# Designing a minibinder against a Tunicatimonas TerB protein

A phenylalanine stands among leucines in a helix near the start of our target, a TerB family tellurite resistance protein from Tunicatimonas (possibly one domain of it). The binder has 76 residues.

Target sequence: MELLELFTGRKKKLARGHLKNLIEVAYSDGEFDSVEVDYLLSLAGRFNISEAELKNIKDNPDTIEYEPPTRDQQRFEHLYQLVNMMMIDGVIHDKEIDICKKYAQRLNLRPEFVDDMVEAIPESREKELPTDAVISRLLKLAQDRK

Starting binder: SLLSTAEVRREGRRILRKYGIDSEEGVDMVAEFVLEPGKSVKDLEKDIIDMANEHPQNATALAFLADIRALVRAAR

Predicted starting complex, target first:
Amino acid sequence: MELLELFTGRKKKLARGHLKNLIEVAYSDGEFDSVEVDYLLSLAGRFNISEAELKNIKDNPDTIEYEPPTRDQQRFEHLYQLVNMMMIDGVIHDKEIDICKKYAQRLNLRPEFVDDMVEAIPESREKELPTDAVISRLLKLAQDRK
Amino acid sequence: SLLSTAEVRREGRRILRKYGIDSEEGVDMVAEFVLEPGKSVKDLEKDIIDMANEHPQNATALAFLADIRALVRAAR
Repeated sequence: MELLELFTGRKKKLARGHLKNLIEVAYSDGEFDSVEVDYLLSLAGRFNISEAELKNIKDNPDTIEYEPPTRDQQRFEHLYQLVNMMMIDGVIHDKEIDICKKYAQRLNLRPEFVDDMVEAIPESREKELPTDAVISRLLKLAQDRK
Repeated sequence: SLLSTAEVRREGRRILRKYGIDSEEGVDMVAEFVLEPGKSVKDLEKDIIDMANEHPQNATALAFLADIRALVRAAR
């Protein structure tokens, strides 16, 4: 085994765990639509996770160990991607908000950040704001509220 | 950090060469891990333990990870 794979394997392990969570949220109704699939594929591509590997995660979720990221930036990014998935068609219901708030707690984040993200996502989509800029602003709001 | 980026890269290159790796991409990977923004020494040590637990019977991997841990502790 090549030693450098230790570093790439760690990044892929964290990404696979996050993708497992996104799949669970998106597949909660028992079906994917094409917009959800496209979003999942775009996120998977950032870590060189193929469509075939994504399907394996979906089909074999028990083989995927989840570990949340240790940095606040990554925690916010994971939560933002989850909320963005739940709002993929532009609407989020109270039950879906509750699901996102439970995932926020798993990420060691305050549940009310979900409300901030729900408010921010429609504007960010309309103005085509970079995800990093939106996450940076949300982090500043979190710091100001202590 | 207590070490500059150049110092971490030099030490990372030395560690990699100990294990027969002469790769600037490898040096980049080591430096990126050791200097990751927003992680403490304890966070990085936990990451190293998790990597080691994925390969518990691979003595070379465990020795390499021990050298990486020493670099993390020296750099921070």

The structures and binding effects below, however plausible, are computed predictions and not measurements. Each variant mutates the binder and is compared with the parent sequence, the best design so far. The starting binder has no dependable docking pose.

## The binder's helices and connecting loops

Problem. Which way does affinity move with Glu32 to Asp in helix 2, His55 to Phe in a loop and Ala61 to Asn in helix 4?

Solution. Downward, in the prediction. Neither sequence docks convincingly, so contacts cannot explain it. The parent stays.

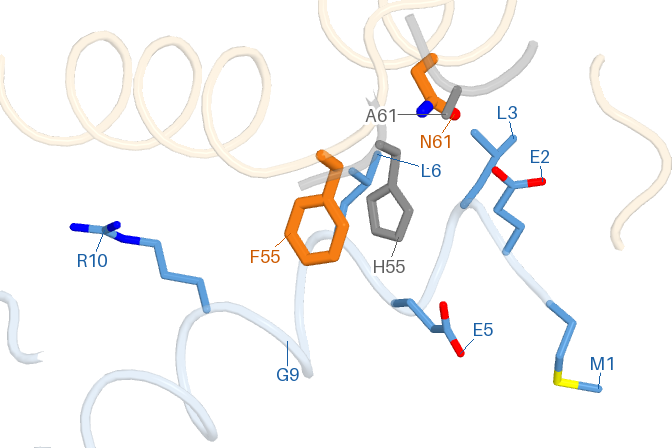
His55 to Phe and Ala61 to Asn near target Met1, Leu3 and Leu6, with old side chains gray, new ones orange and target residues blue. The close-ups each come from a single predicted structure, whose polar contacts are dashed; the text goes by what most predictions agree on, which may be fewer bonds.

Problem. Is there any benefit from Glu36 to Asp in a loop, with Asp43 to Arg, Lys46 to Ala and Asp47 to Leu in helix 3?

Solution. None; the set is a predicted liability and is dropped. Helix 3 loses two acids, but there is no reliable pose to interpret.

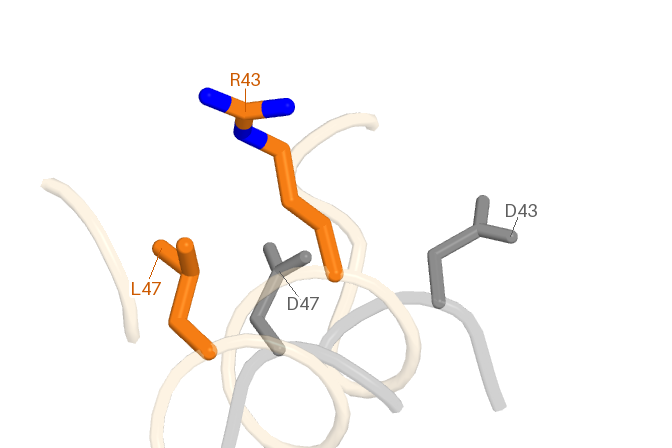
Asp43 to Arg and Asp47 to Leu, with the old binder laid onto the new pose and no target residue close enough to draw.

Problem. How do Ile21 to Asn in a loop, Asp47 to Glu and Leu65 to Phe in helix 4 alter the interaction?

Solution. The modelled interaction is diminished. Docking remains uncertain, and the parent stays.

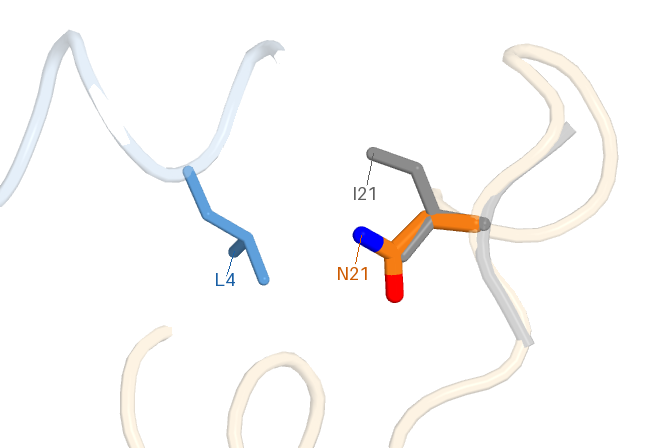
Ile21 to Asn near target Leu4, with the old binder laid onto the new pose.

Problem. How do Tyr19 to Leu in helix 1, Ser23 to Arg in a loop and Phe33 to Tyr in helix 2 affect the bound state?

Solution. It is predicted to be destabilised, again with no trustworthy pose to show why. These mutations are discarded.

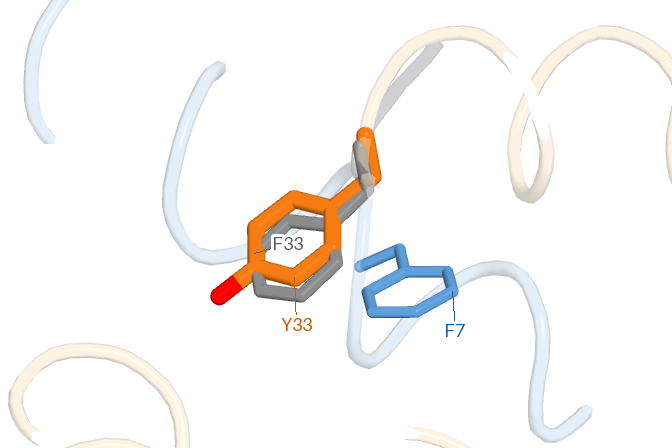
Phe33 to Tyr near target Phe7, with the old binder laid onto the new pose.

Problem. Where does affinity go with Val30 to Ile in helix 2, Glu54 to Asp in helix 3, and Lys39 to Ala and His55 to Phe in loops?

Solution. Upward, as computed, and this becomes the parent. A credible pose emerges. Ile30 rests against target Phe7, and Phe55 against target Met1 and Leu6. Asp54 forms a salt bridge with target Lys13, though near target Glu65. Ala39 meets target Arg71, which a lysine might repel. No single mutation can take the credit.

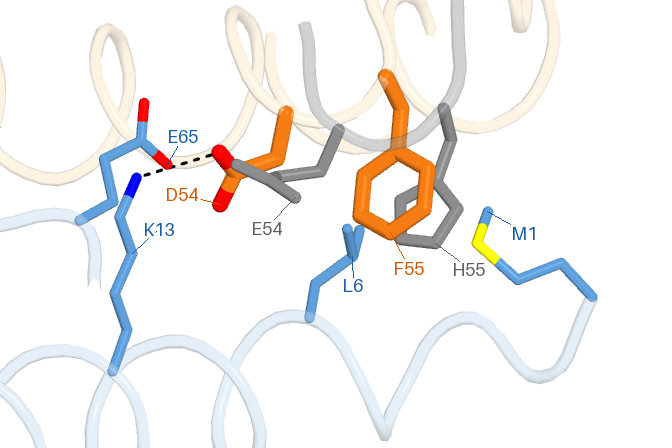
His55 to Phe and Glu54 to Asp with target Met1, Leu6, Lys13 and Glu65.

## Helix 3 and the target's arginines

Problem. Does binding benefit from Gly26 to Ala in helix 2, Asp47 to Leu, Asp50 to Ala in helix 3 and Arg69 to Phe in helix 4?

Solution. No, they are a severe predicted liability and are dropped. In the parent, Asp47 pairs with target Arg10 and Arg71 and hydrogen-bonds to target Thr70, while Asp50 also pairs with Arg10. Nonpolar replacements cannot make these bonds, which may be why the pose becomes uncertain.

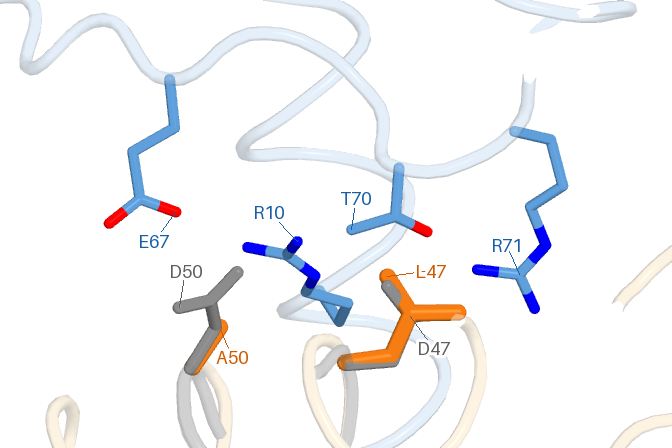
Asp47 to Leu and Asp50 to Ala, laid onto the parent's pose, with target Arg10, Thr70 and Arg71.

Problem. State how Ile21 to Val, Phe33 to Glu, Leu44 to Gln in helix 3 and Asp47 to Thr alter the interaction.

Solution. It is expected to weaken, so the parent stays. No dependable pose remains. Phe33 had covered target Phe7, and Ile21 target Leu3. A charge in place of that ring and the loss of the acid at 47 are both plausible costs.

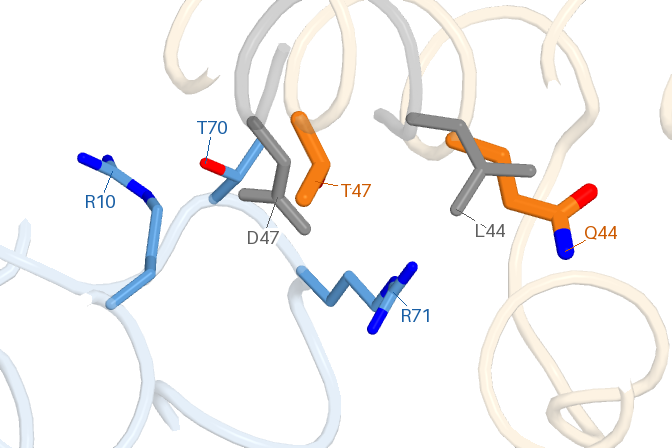
Asp47 to Thr and Leu44 to Gln with target Arg10, Thr70 and Arg71.

Problem. How would you characterise the impact of Gly38 to Asn in a loop, Asp43 to Glu and Asp47 to Glu?

Solution. The modelled bound state is greatly stabilised, making this the parent. Asn38 gains contact with target Gln73. Glu43 still leans on target Arg71 and now hydrogen-bonds to the backbone of target Asp72, despite their like charges. Glu47 keeps the Arg71 salt bridge but gives up target Arg10 and the hydrogen bond to target Thr70, which binder Asp54 and Asp50 respectively pick up. The longer acids may let these partners be shared more comfortably.

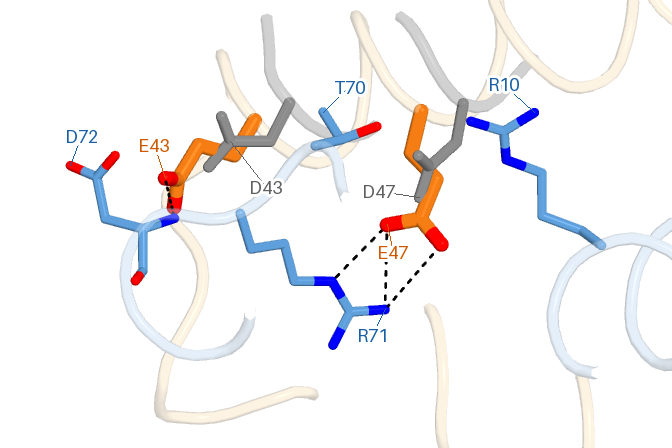
Asp47 to Glu and Asp43 to Glu with target Arg10, Thr70, Arg71 and Asp72.

## The target's leucines and Phe7

Problem. Which way does affinity move with Phe55 to His, Gln57 to Asp in the same loop and Leu65 to Phe?

Solution. Predicted affinity falls, and the parent stays. His55 retains target Leu6, and position 57 makes no lasting contact. Phe65 touches target Phe7 as well as Leu6, but binder Ile30 and Ala61 lose those respective partners. The bulkier ring may disturb its neighbours.

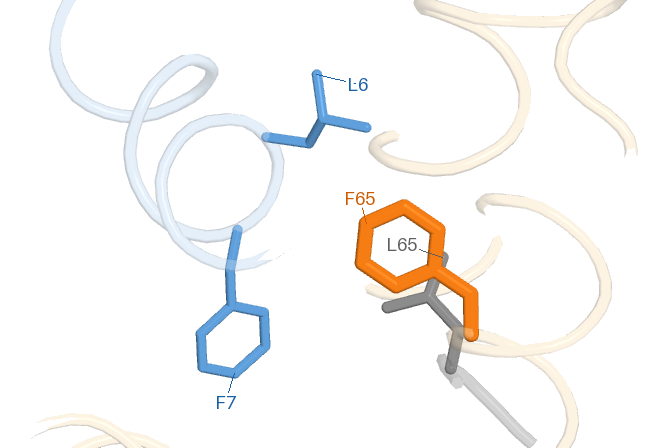
Leu65 to Phe with target Leu6 and Phe7.

Problem. Is anything gained from Ile21 to Asn, Phe64 to Met in helix 4 and Leu65 to Phe?

Solution. No; binding is modelled as weaker, and the set is dropped. Phe64 spans target Leu3, Leu6 and Phe7, whereas Met64 holds only Leu3, suggesting that the broad ring fills this patch better. Asn21 shifts from target Leu3 to Glu2.

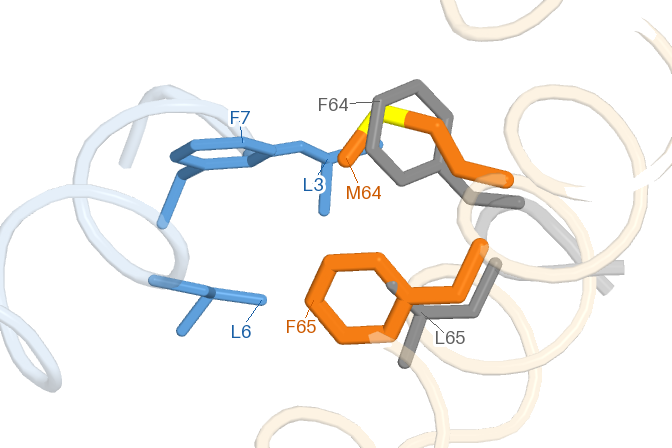
Phe64 to Met and Leu65 to Phe with target Leu3, Leu6 and Phe7.

Problem. How do Ile21 to Asn, Phe55 to His and Leu65 to Phe alter the interaction?

Solution. The computed interaction is diminished, so the parent stays. Asn21 only grazes target Leu3, and binder Thr60 loses it. His55 and Phe65 both keep target Leu6, so these small changes leave the cause unclear.

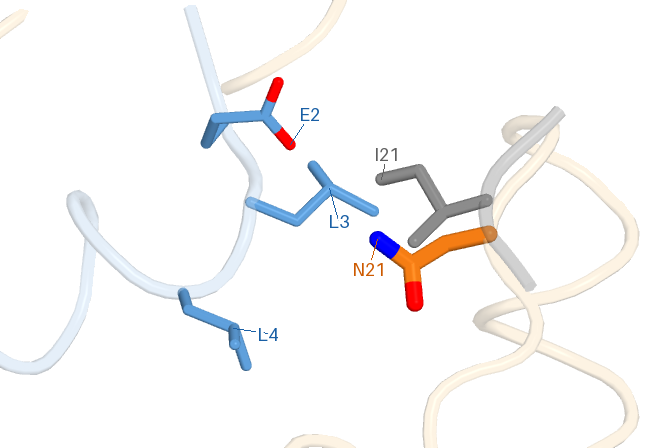
Ile21 to Asn with target Glu2, Leu3 and Leu4.

## The polar contacts and flanking loops

Problem. What do Glu43 to Asp, Asp54 to Tyr and Ala61 to Leu do to the bound state?

Solution. They are predicted to destabilise it greatly and are discarded. Docking becomes unreliable. Tyrosine cannot replace the salt bridges from Asp54 to target Arg10 and Lys13. Asp43 may fall short of the target's Asp72 backbone, and Leu61 may crowd target Leu6.

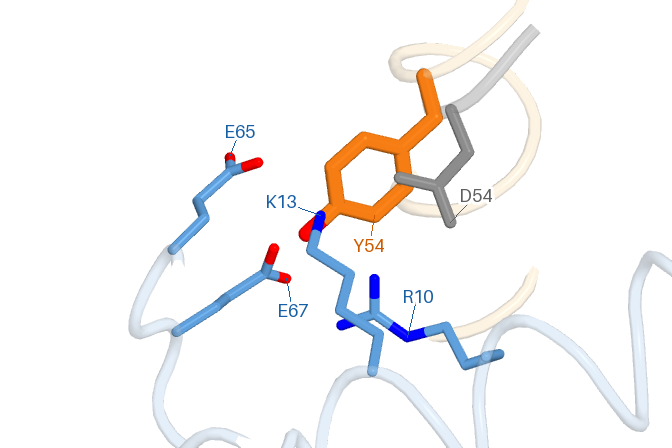
Asp54 to Tyr, laid onto the parent's pose, with target Arg10, Lys13, Glu65 and Glu67.

Problem. Where does affinity go with Ile21 to Lys, Ile30 to Val, Glu32 to Arg and Asp54 to Asn?

Solution. Sharply downward, by prediction; the parent stays. Asn54 resembles aspartate in shape but loses both salt bridges, suggesting that charge matters here. Lys21 and Val30 also loosen their contacts with target Leu3 and Phe7.

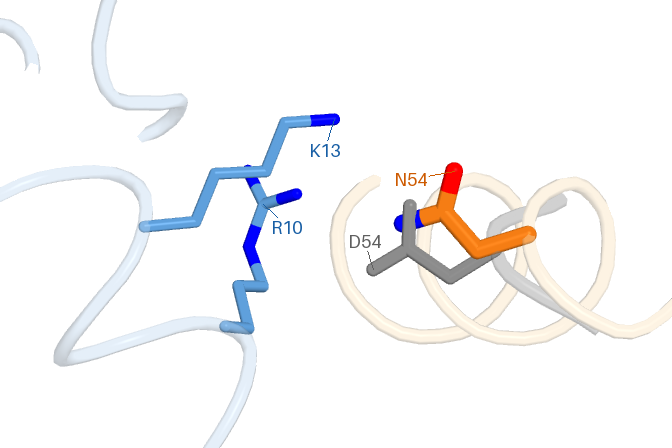
Asp54 to Asn with target Arg10 and Lys13.

Problem. Is there any benefit from Ile21 to Asn, Phe55 to His and Ile68 to Val in helix 4?

Solution. Yes, a predicted benefit, and this becomes the parent. His55 keeps target Leu6, while Asn21 and Val68 make no lasting target contact. Binder Glu25 gains target Leu4 and Met51 gains Leu6, though Ile30 and Thr60 lose contacts. The first two mutations fared worse alongside Leu65 to Phe, so Phe65 may be harmful, Val68 helpful, or both.

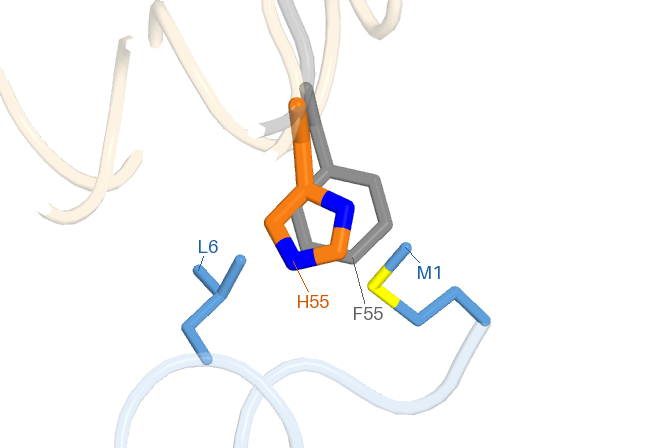
Phe55 to His with target Met1 and Leu6.

Problem. State how Glu43 to Lys, Glu47 to Asp, Met51 to Glu in helix 3 and Phe64 to Val alter the interaction.

Solution. It is greatly diminished in the model, and the parent stays. No convincing pose survives. Lys43 may repel target Arg71, and the acid at 47 is shortened. Met51 and Phe64 both covered target Leu6 and Phe7, a job that a charged or small side chain probably does poorly.

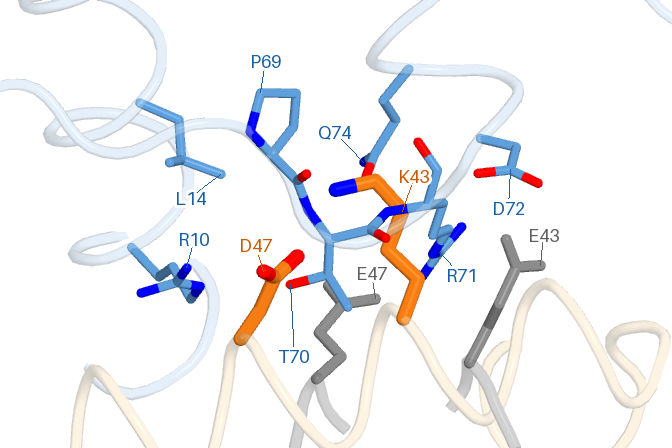
Glu43 to Lys and Glu47 to Asp, laid onto the parent's pose, with target Arg10, Thr70, Arg71 and Asp72.

Problem. How do Glu25 to Asp in helix 2, Asn38 to Val, Glu43 to Arg and Asp50 to Thr affect the bound state?

Solution. It is expected to be severely destabilised, and the set is dropped. The pose is again uncertain. Thr50 cannot form the salt bridge to target Arg10. Arg43 might seem suited to target Asp72, but Glu43 bonds to that residue's backbone and lies against positive Arg71.

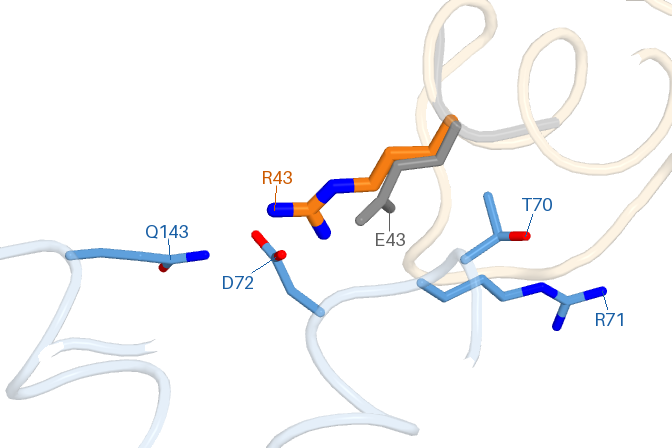
Glu43 to Arg, laid onto the parent's pose, with target Thr70, Arg71 and Asp72.

## Along helix 4

Problem. Which way does affinity move with Ala63 to Ser, Leu65 to Phe and Ala74 to Glu, all in helix 4?

Solution. Steeply downward, as modelled; the parent stays. Positions 63 and 74 make no lasting target contact. Phe65 keeps target Leu6 while binder Met51 loses it. Crowding is possible, but the contacts hardly explain so large a fall.

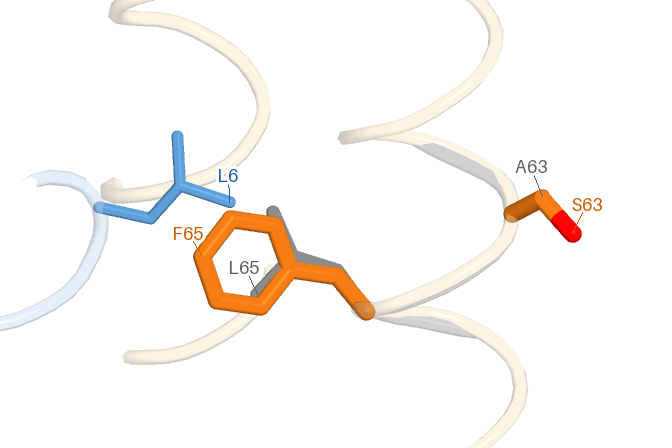
Leu65 to Phe and Ala63 to Ser with target Leu6.

Problem. Does binding benefit from Gln57 to Asp, Thr60 to Glu in helix 4 and Leu65 to Phe?

Solution. No, they are a large predicted liability and are discarded. Thr60 brushed target Leu3, whereas Glu60 sits near target Glu2 and may repel it. Phe65 adds target Phe7, but binder Met51 again loses target Leu6.

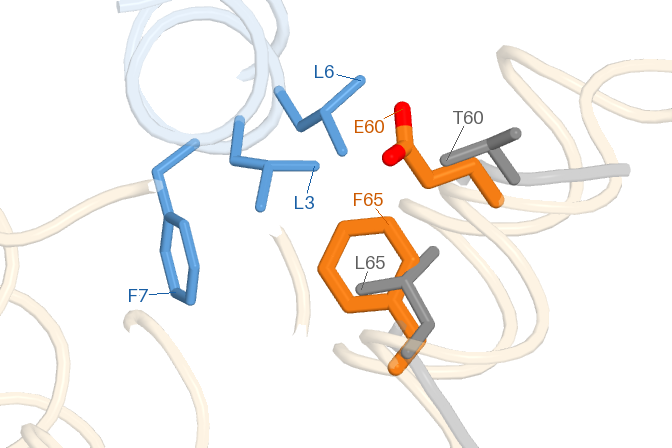
Leu65 to Phe and Thr60 to Glu with target Leu3, Leu6 and Phe7.

## The whole interface

The best design is the variant that introduced Val68. It has a confidently modelled interface and is predicted to bind far better than the start. It carries Asn21, Ile30, Asn38, Ala39, Glu43, Glu47, Asp54 and Val68, with position 55 back at histidine.

Final binder: SLLSTAEVRREGRRILRKYGNDSEEGVDMIAEFVLEPNASVKELEKEIIDMANDHPQNATALAFLADVRALVRAAR

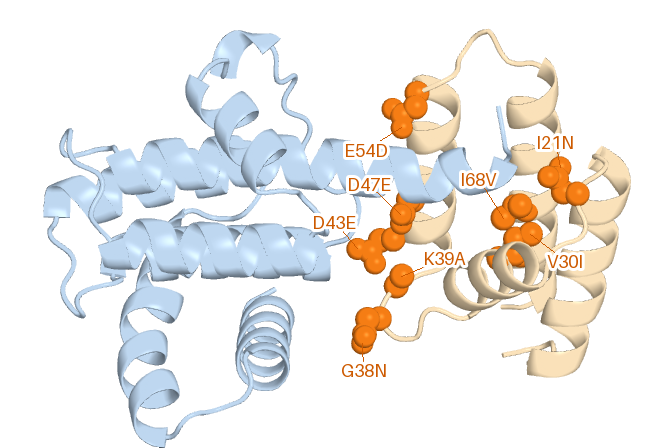
The final complex, with the target pale blue, the binder pale orange and side chains that differ from the start as orange spheres.

The predictions favor acids along binder helix 3: glutamate at 43 and 47 for the target loop around Arg71, and aspartate at 50 and 54 for target Arg10, with Asp54 also reaching Lys13. Binder Glu36 adds another salt bridge to Arg71, against which the small Ala39 rests.

They also favor nonpolar cover for target Leu3, Leu4, Leu6 and Phe7. Binder Phe64 and Met51 are central, supported by Tyr19, Met29, Phe33, Ala61 and Leu65. Position 55 contacts Leu6 as either histidine or phenylalanine.

The changes to avoid, as predicted, are neutralising the helix 3 acids, placing a positive charge at 43, shrinking Phe64 and putting acids at 33, 51 or 60. Every variant with phenylalanine at 65 also fares worse. Since mutations always come in groups, each of these preferences is an inference.